Designing a minibinder for ADP-ribose pyrophosphatase

The starting design is an 87-residue minibinder that sits against ADP-ribose pyrophosphatase from Eubacteriales, pairing one strand with a target strand and laying a helix across a largely hydrophobic patch. All structures and binding effects described here are computed, not measured.

Target sequence: MDNYSLSVGVIVIKDSKVLLVKHNYGSANGKYLNPGGFLKDGELPEEAAVREVFEETGVKISPVGMIAVRCRSNEWYMVFKADYVEGEPCANTEENDEAVFMDIDEALSNPLVTDTAKTLIQTVLCGKVIPAVDCRKNRWMYSVDNMTCV

Starting design: SKRYKVVIVVTNDPDDDDPKKVNMEVTIKETDGGETKVEVFKMKVTKLQLAMVFAIVVQLYQVPPDNAEEQAKLISQLIALLKKFQQ

Here is the predicted structure of the unmutated complex.
């Protein structure tokens, strides 16, 4: 039997800062990581990204591109870059003690930030983001071009 | 040299009789020495199948432009996966 889970993660950049949450449970207890969570039925992955960030932090975002898709055994994880729209971060779940915009340079050097979050932040900074184009409520489009020189 | 362009469009239709699936259209354009081939795959997929497609697309995006062998390998894998899903 194929038992797969599908979750999303989101890297939200506002100016020189990245949105992180501090977990209060599990292996990431006491550590900062990018927000995320499982998809619901009837939900596109980009919609899950918007919902999870709002639920965990109170921040409204607009996804702008795809960073990564990772798979281990039976766990699939899709990660998006998103722009900040509005809201002040406040931890809104029993699972997180904090929600903050942390300076990117601090996040990359902070031992309390997970290695996965650091890698994803670096991916965004290197510009390795597949841009979403012509996106609407029920429609998302991505274009990948491996060579544009003429 | 060969050039590839992959466009993925994902839509959901609230009136669809299978709400656990989404509509996916993948267009793969290959240009080789001025000649162009285009393949279009339209299908309904589960969200897991969608993630599997994007896993290949993300890998493709990360391949350096001068590594034509790896690009062709990933494009072939994508086409094979899409053909499998159409069944």
């Amino acid at each position: 039997m194929d038992n797969y889970s599908l979750s999303v993660g989101v890297i939200v950049i506002k100016d020189s800062k990245v949105l992180l949450v501090k977990h209060n449970y599990g292996s990431a207890n006491g550590k900062y990581l990018n927000p995320g969570g499982f998809l619901k039925d009837g939900e596109l992955p980009e919609e899950a990204a918007v919902r999870e960030v709002f639920e965990e932090t109170g921040v409204k975002i607009s996804p702008v591109g795809m960073i990564a898709v990772r798979c281990r055994s039976n766990e699939w994880y899709m990660v998006f870059k998103a722009d900040y729209v509005e809201g002040e971060p406040c931890a809104n779940t029993e699972e997180n003690d904090e929600a903050v915009f942390m300076d990117i340079d601090e996040a990359l050097s902070n031992p309390l930030v997970t290695d996965t979050a650091k890698t994803l932040i670096q991916t965004v900074l290197c510009g390795k983001v597949i841009p979403a184009v012509d996106c609407r409520k029920n429609r998302w489009m991505y274009s990948v071009d491996n060579m544009t020189c003429v | 040299s060969k050039r590839y362009k992959v466009v993925i469009v994902v839509t959901n239709d609230p009136d669809d009789d299978d709400p656990k699936k989404v509509n996916m259209e993948v267009t793969i354009k290959e240009t080789d020495g001025g000649e162009t081939k285009v393949e279009v795959f339209k299908m309904k997929v589960t969200k897991l199948q969608l993630a599997m497609v994007f896993a290949i697309v993300v890998q493709l995006y990360q391949v350096p432009p001068d590594n034509a062998e790896e690009q062709a390998k990933l494009i072939s894998q994508l086409i094979a996966l899409l053909k499998k899903f159409q069944q």

The binder's first strand and the following loop form backbone hydrogen bonds along target residues N138 to N146. Its first helix, through positions 48 to 61, covers target W76, M78, M66 and I130. In a loop, binder K20 forms a salt bridge with target D41.

1. Problem: What does L48F+A51I do in the first helix? Solution: Predicted affinity falls. Binder L48 rests on target Y4 and W76, and A51 on W76 and M78. With both enlarged, the binder cannot be placed reliably. Crowding is possible, but neither edit is tested alone.

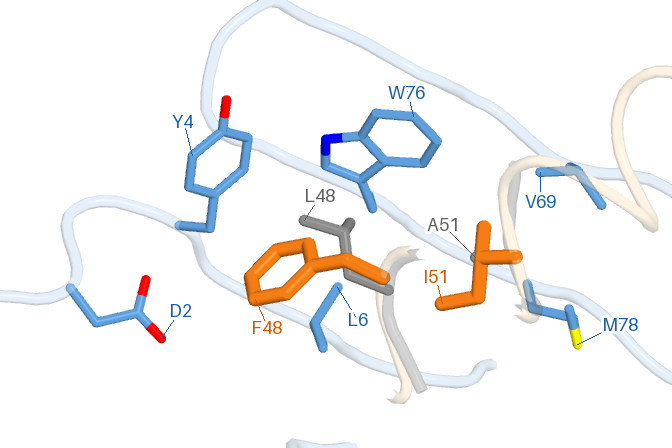
L48F+A51I near target Y4, W76 and M78, with old side chains gray, new ones orange and target residues blue. The close-ups each come from a single predicted structure, whose polar contacts are dashed; a bond that most other predictions lack is treated as absent in the text.

2. Problem: How does M52F compare with the starting design? Solution: It gives a predicted loss. Binder M52 lies against target W76, and the edited design has no dependable placement. A flexible methionine may fit there more easily than a rigid ring.

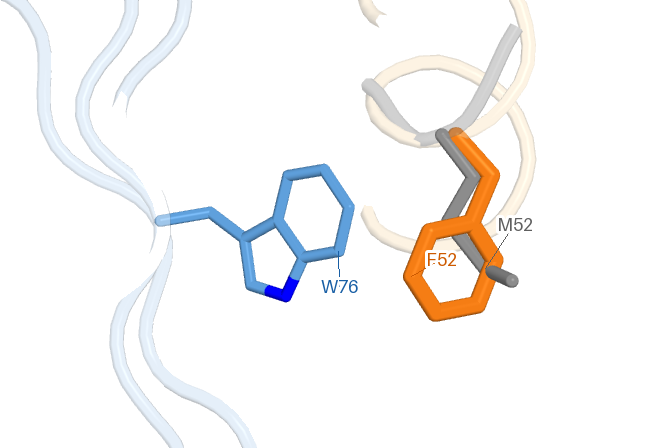
M52F beside target W76.

3. Problem: What follows from Y4H in the binder's first strand? Solution: Predicted affinity is about the same, so the start remains the running best. Histidine keeps the hydrogen bonds to target N146, probably because they use the binder's backbone.

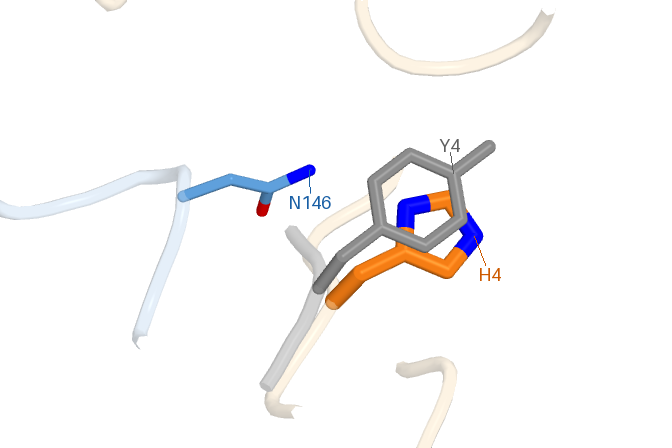
Y4H beside target N146.

4. Problem: How does A51N+L60F fare? Solution: The predicted loss is large. Binder A51 touches target W76 and M78, while L60 touches V144; after the edits, the binding arrangement is uncertain. Burying a polar amide at 51 could be costly, though the ring at 60 may contribute.

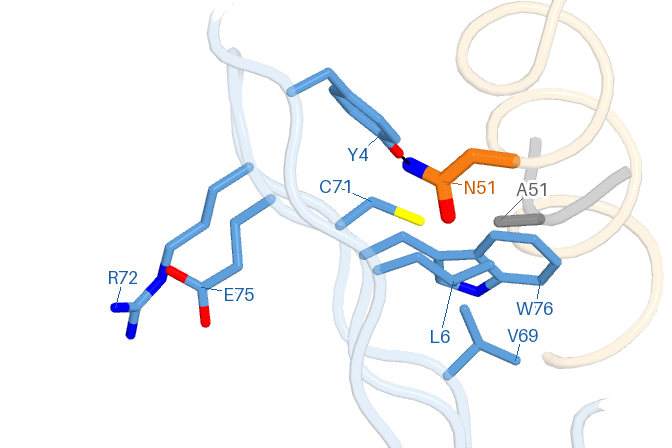
A51N with target L6, V69 and W76.

5. Problem: What happens with V7L+V9F+V58K+P65W? Solution: Predicted affinity falls sharply. Binder V7 and V9 lie on target M141, V58 meets M66, A68 and I130, and P65 only grazes N146. No convincing complex emerges with the edits. A charge in the hydrophobic patch at 58 is one plausible cause among several.

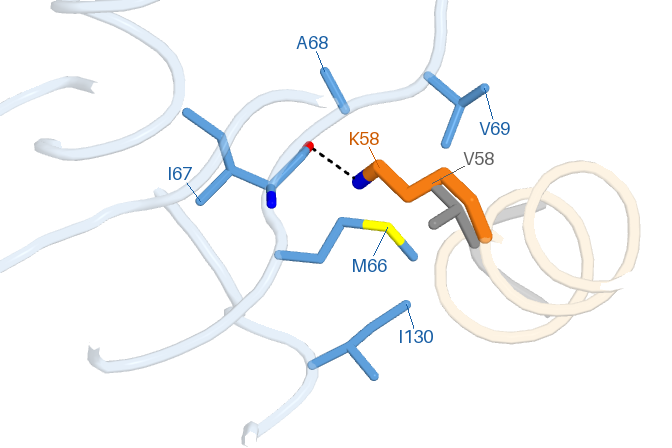
V58K facing target M66, A68 and I130.

6. Problem: What does the loop edit K20Q do? Solution: Predicted affinity is lower. The salt bridge to target D41 disappears, glutamine finds no lasting partner, and binder L60 loses its contact with target V144. Positive charge may be useful near this acidic loop.

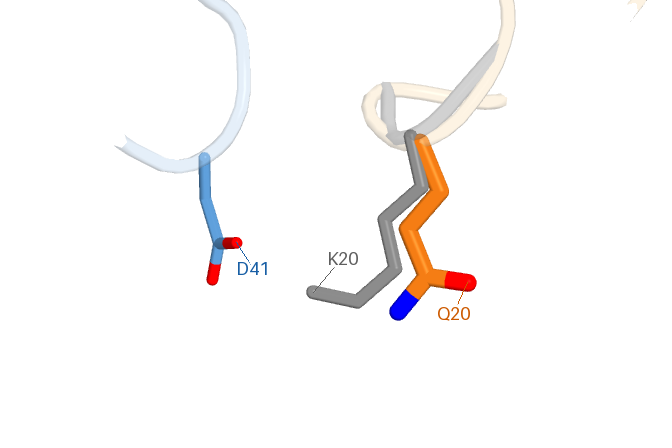
K20Q near target D41.

7. Problem: Where does V58A+Q71I lead? Solution: It brings a large predicted loss. Alanine shortens the side chain that covers target M66, A68 and I130, and isoleucine cannot reproduce binder Q71's side-chain hydrogen bond to target N146. Either could matter, but the new complex is too uncertain to tell.

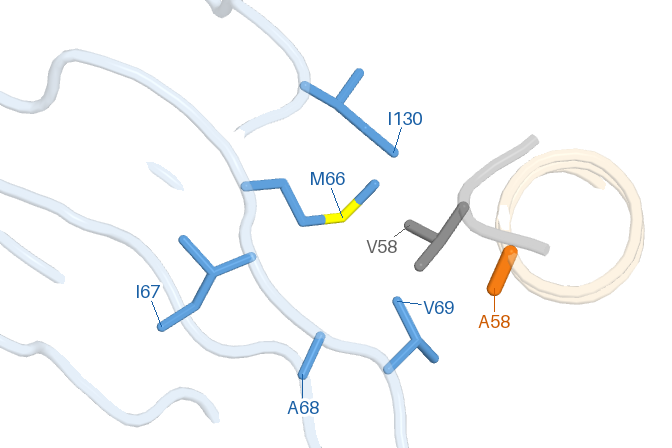
V58A facing target M66, A68 and I130.

8. Problem: What is the effect of L60T+Y61E? Solution: Predicted affinity holds roughly level, and the edits are not kept. Binder T60 lets go of target V144. E61 retains target I130 and V144 but loses K128 and V129, while binder V57 picks up I130. This end of the helix seems tolerant of polar residues.

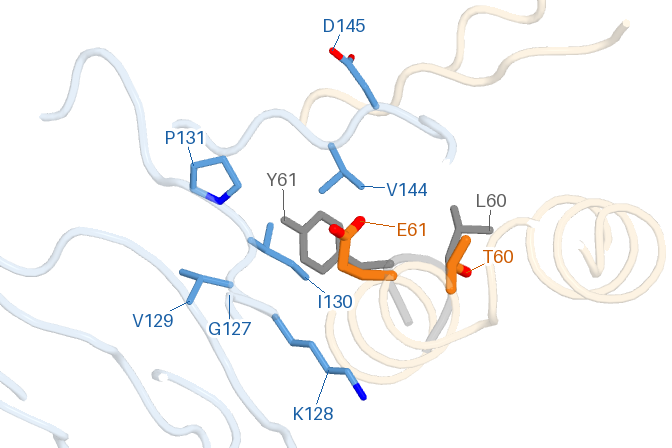
L60T+Y61E near target K128, V129, I130 and V144.

9. Problem: What does V6D do to the design? Solution: Predicted affinity is far lower. Binder V6 pairs its backbone with target V144, whereas the aspartate version finds no reliable position. Aspartate is a poor strand former and costly to bury, so it may undermine the pairing.

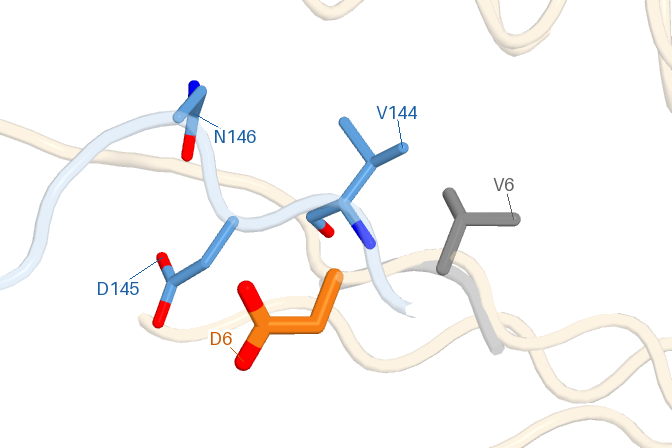
V6D laid onto the earlier design's pose, near target V144, D145 and N146.

10. Problem: How does Y4M+Y61H compare? Solution: Predicted affinity rises, making this the running best. Binder M4 keeps the backbone pairing with target N146 and now packs against it, while H61 preserves tyrosine's contacts. Binder K2 gains a backbone bond to target T148 and R3 a salt bridge to D145, although some packing on target V144 and N146 is lost. Extended strand pairing may explain the gain, but neither edit can take sole credit.

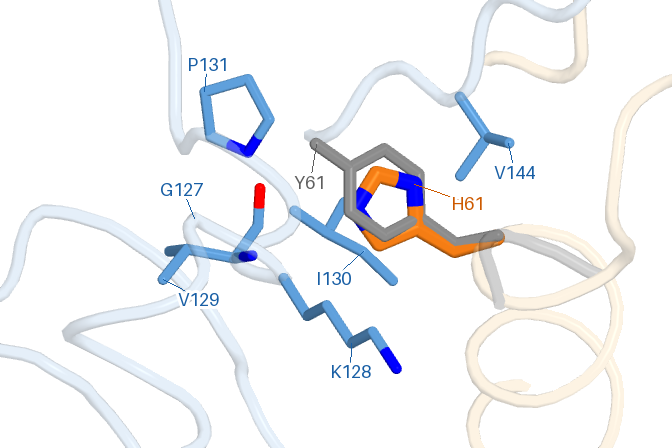
Y61H among target K128, V129, I130 and V144.

11. Problem: What comes of adding K5R+V6I+V7I+V58M? Solution: The result is a predicted loss. Binder R5 adds a salt bridge to target D145, M58 additionally reaches target I67 and V69, and both isoleucines keep the earlier contacts. Binder H61 stops packing on target V129, but overall the contacts do not explain the decline.

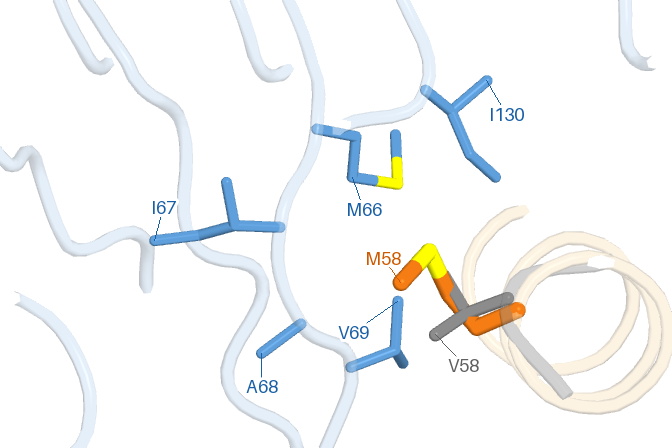
V58M with target M66, I67, A68, V69 and I130.

12. Problem: How does R3L+I8W+N12E+K47W turn out? Solution: Predicted affinity falls steeply. In the running best, binder R3 pairs with target D145, I8 with Y142 and N12 with G42 and N138, while K47 leans on L39. The edited binder has no trustworthy placement, leaving lost polar bonds and added bulk as possible causes.

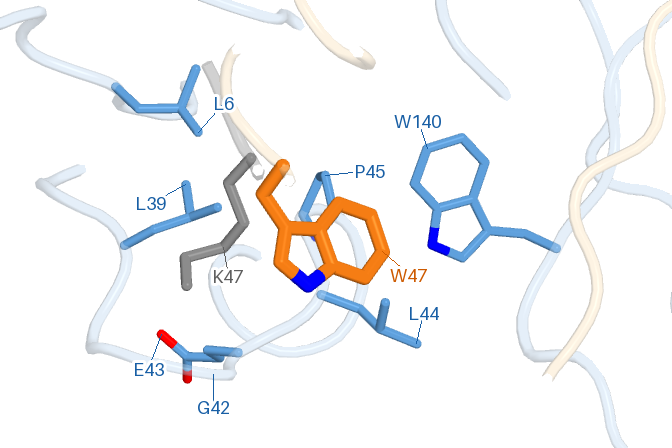
K47W near target L6, L39 and P45.

13. Problem: What about S1L+P19H+H61I+Q71H? Solution: Predicted affinity is much lower. Binder L1 adds a contact with target C149, H19 bonds to the backbone of G42, and H71 keeps the hydrogen bond to N146. Binder I61 packs as before but loses the bond to target V129, and K5 leaves D145. Design 8 tolerates losing that V129 bond, so the contacts offer no clear explanation.

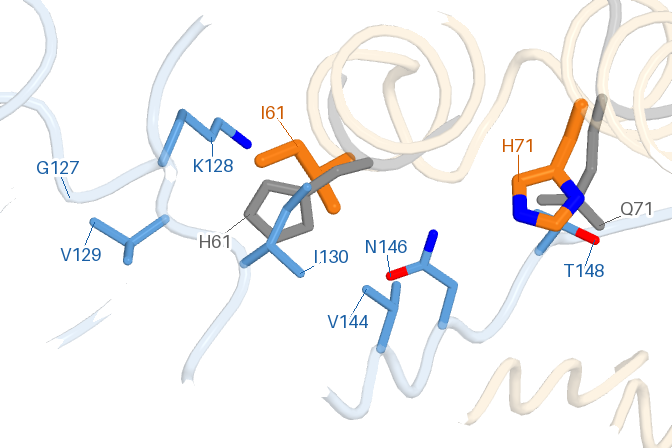
H61I+Q71H with target V129, I130, N146 and T148.

14. Problem: What does A51F do? Solution: It gives a large predicted gain and becomes the running best. Alanine reaches only target W76 and M78; phenylalanine keeps both and adds L6, L39, P45 and Y77. The ring appears to fill a hydrophobic hollow, and here the credit belongs to a single edit. Branched isoleucine and polar asparagine, tried earlier alongside other edits, may suit that hollow less well.

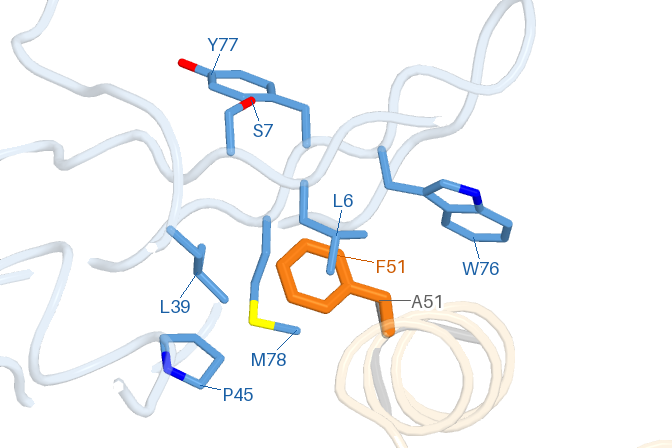
A51F among target L6, L39, P45, W76, Y77 and M78.

15. Problem: What follows from F51W+A55V+L60M+P65E? Solution: A large predicted loss follows. Binder W51 misses target Y77, while V55 still meets V69. M60 trades a bond to target N146 for packing on M147, and E65 loses a backbone bond to C149. The start of the binder's first strand also changes partners, and R3 loses its salt bridge to target D145. An oversized ring or the shifted pairing could be responsible.

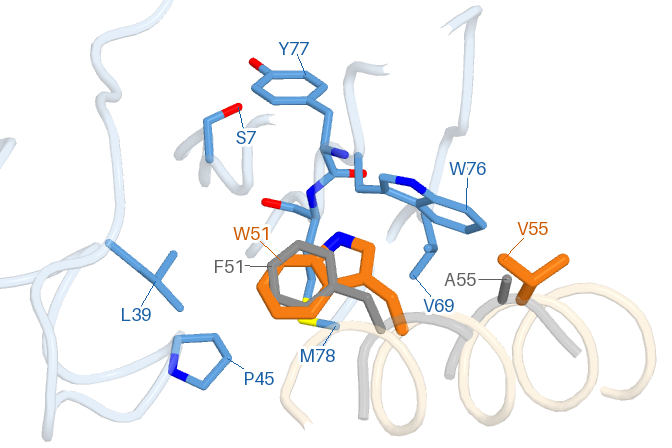
F51W+A55V with target V69, W76, Y77 and M78.

16. Problem: How does K2F+I8V+T11E+V58I fare? Solution: Predicted affinity is higher, and this becomes the running best. Binder I58 extends from target M66 and A68 to I67, V69 and I130. V8 keeps its pairing with target Y142, E11 stays against the positively charged R139, and F2 bonds through its backbone to N146 instead of T148. Binder K20 regains its salt bridge, while R3 loses its own and H61 and P65 lose hydrogen bonds. Fuller packing at 58 may help, but methionine reaches the same residues in design 11, which loses ground, and no edit is isolated.

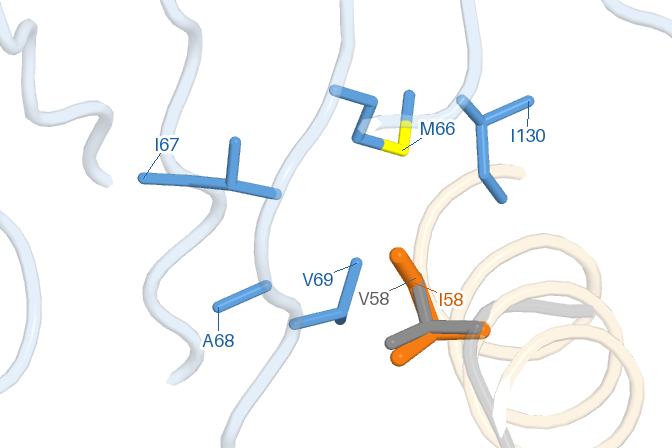
V58I against target M66, I67, A68, V69 and I130.

17. Problem: What is the effect of P19Y+L50F+F51M+H61Q? Solution: Predicted affinity falls a long way. Binder Y19 adds packing on target D41 and G42, F50 reaches M78, and Q61 bonds to the backbone of V129. However, binder M51 gives up target P45 and Y77, K20 loses its salt bridge, and I58 and L60 lose some packing. Removing the ring at 51 is a reasonable suspect, given design 14.

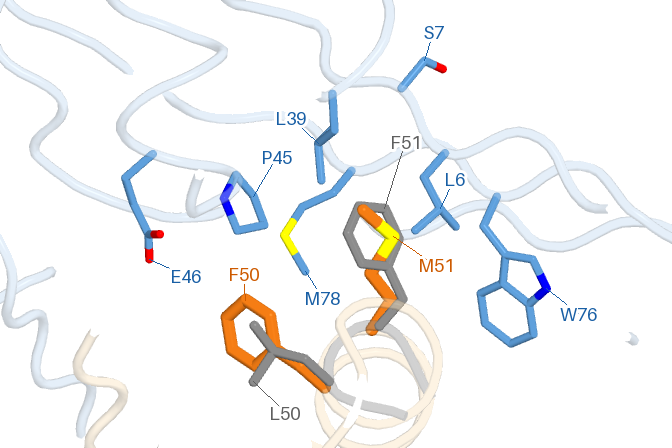
L50F+F51M near target L39, P45, W76 and M78.

18. Problem: What does K20R change? Solution: Predicted affinity is essentially unchanged, and the running best stands. Arginine only brushes target D41, where lysine forms a salt bridge. Taken with K20Q, this suggests that nearby positive charge matters more than the bridge itself, although the two edits are made on different designs.

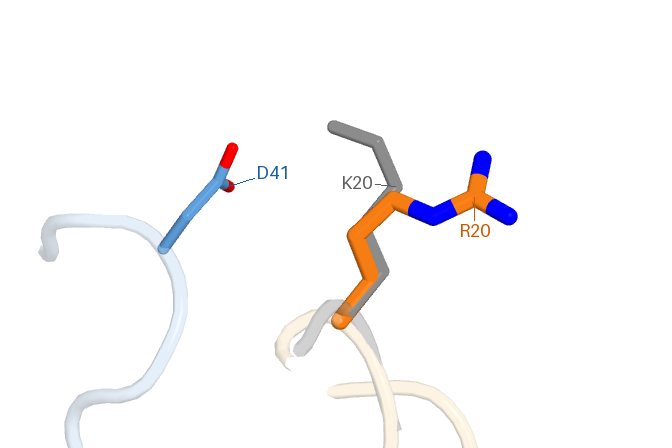
K20R near target D41.

The overall best is design 16, which carries Y4M+Y61H, A51F and K2F+I8V+T11E+V58I. Its predicted affinity is far higher than the starting design's, and its interface is modelled with confidence.

Final design: SFRMKVVVVVENDPDDDDPKKVNMEVTIKETDGGETKVEVFKMKVTKLQLFMVFAIVIQLHQVPPDNAEEQAKLISQLIALLKKFQQ

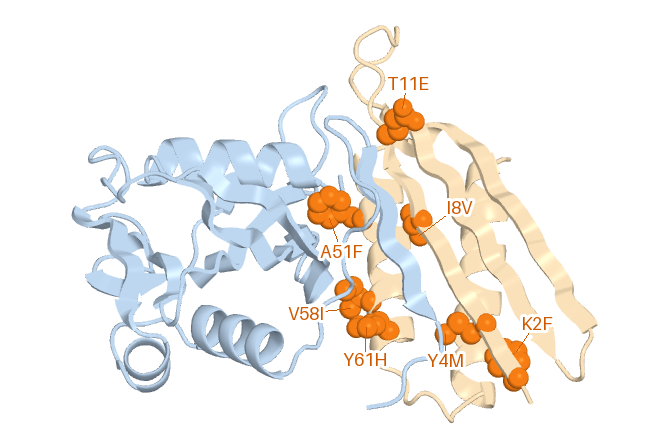
The whole final complex, with the target pale blue, the binder pale orange and side chains that differ from the start as orange spheres.

What, then, does this target want from a binder? The predictions favor a paired strand beside a hydrophobic helix face. Binder positions 4, 6, 8, 10 and 12 supply backbone bonds along target N138 to N146. Position 4 accepts several side chains, while the middle of the strand does well with strand-forming residues such as valine.

On the helix, the clearest preference is phenylalanine at binder position 51, among target L39, P45, W76 and M78. The predictions also favor methionine over phenylalanine at binder position 52, a positive charge at 20 and, less certainly, a branched hydrophobic residue such as isoleucine at 58. Position 61 accommodates tyrosine, histidine or glutamate.

Single edits argue against aspartate at binder position 6, glutamine at 20 and phenylalanine at 52. Replacing the phenylalanine at 51, or putting lysine or alanine at 58, also accompanies large predicted losses, though that evidence comes only from combined edits.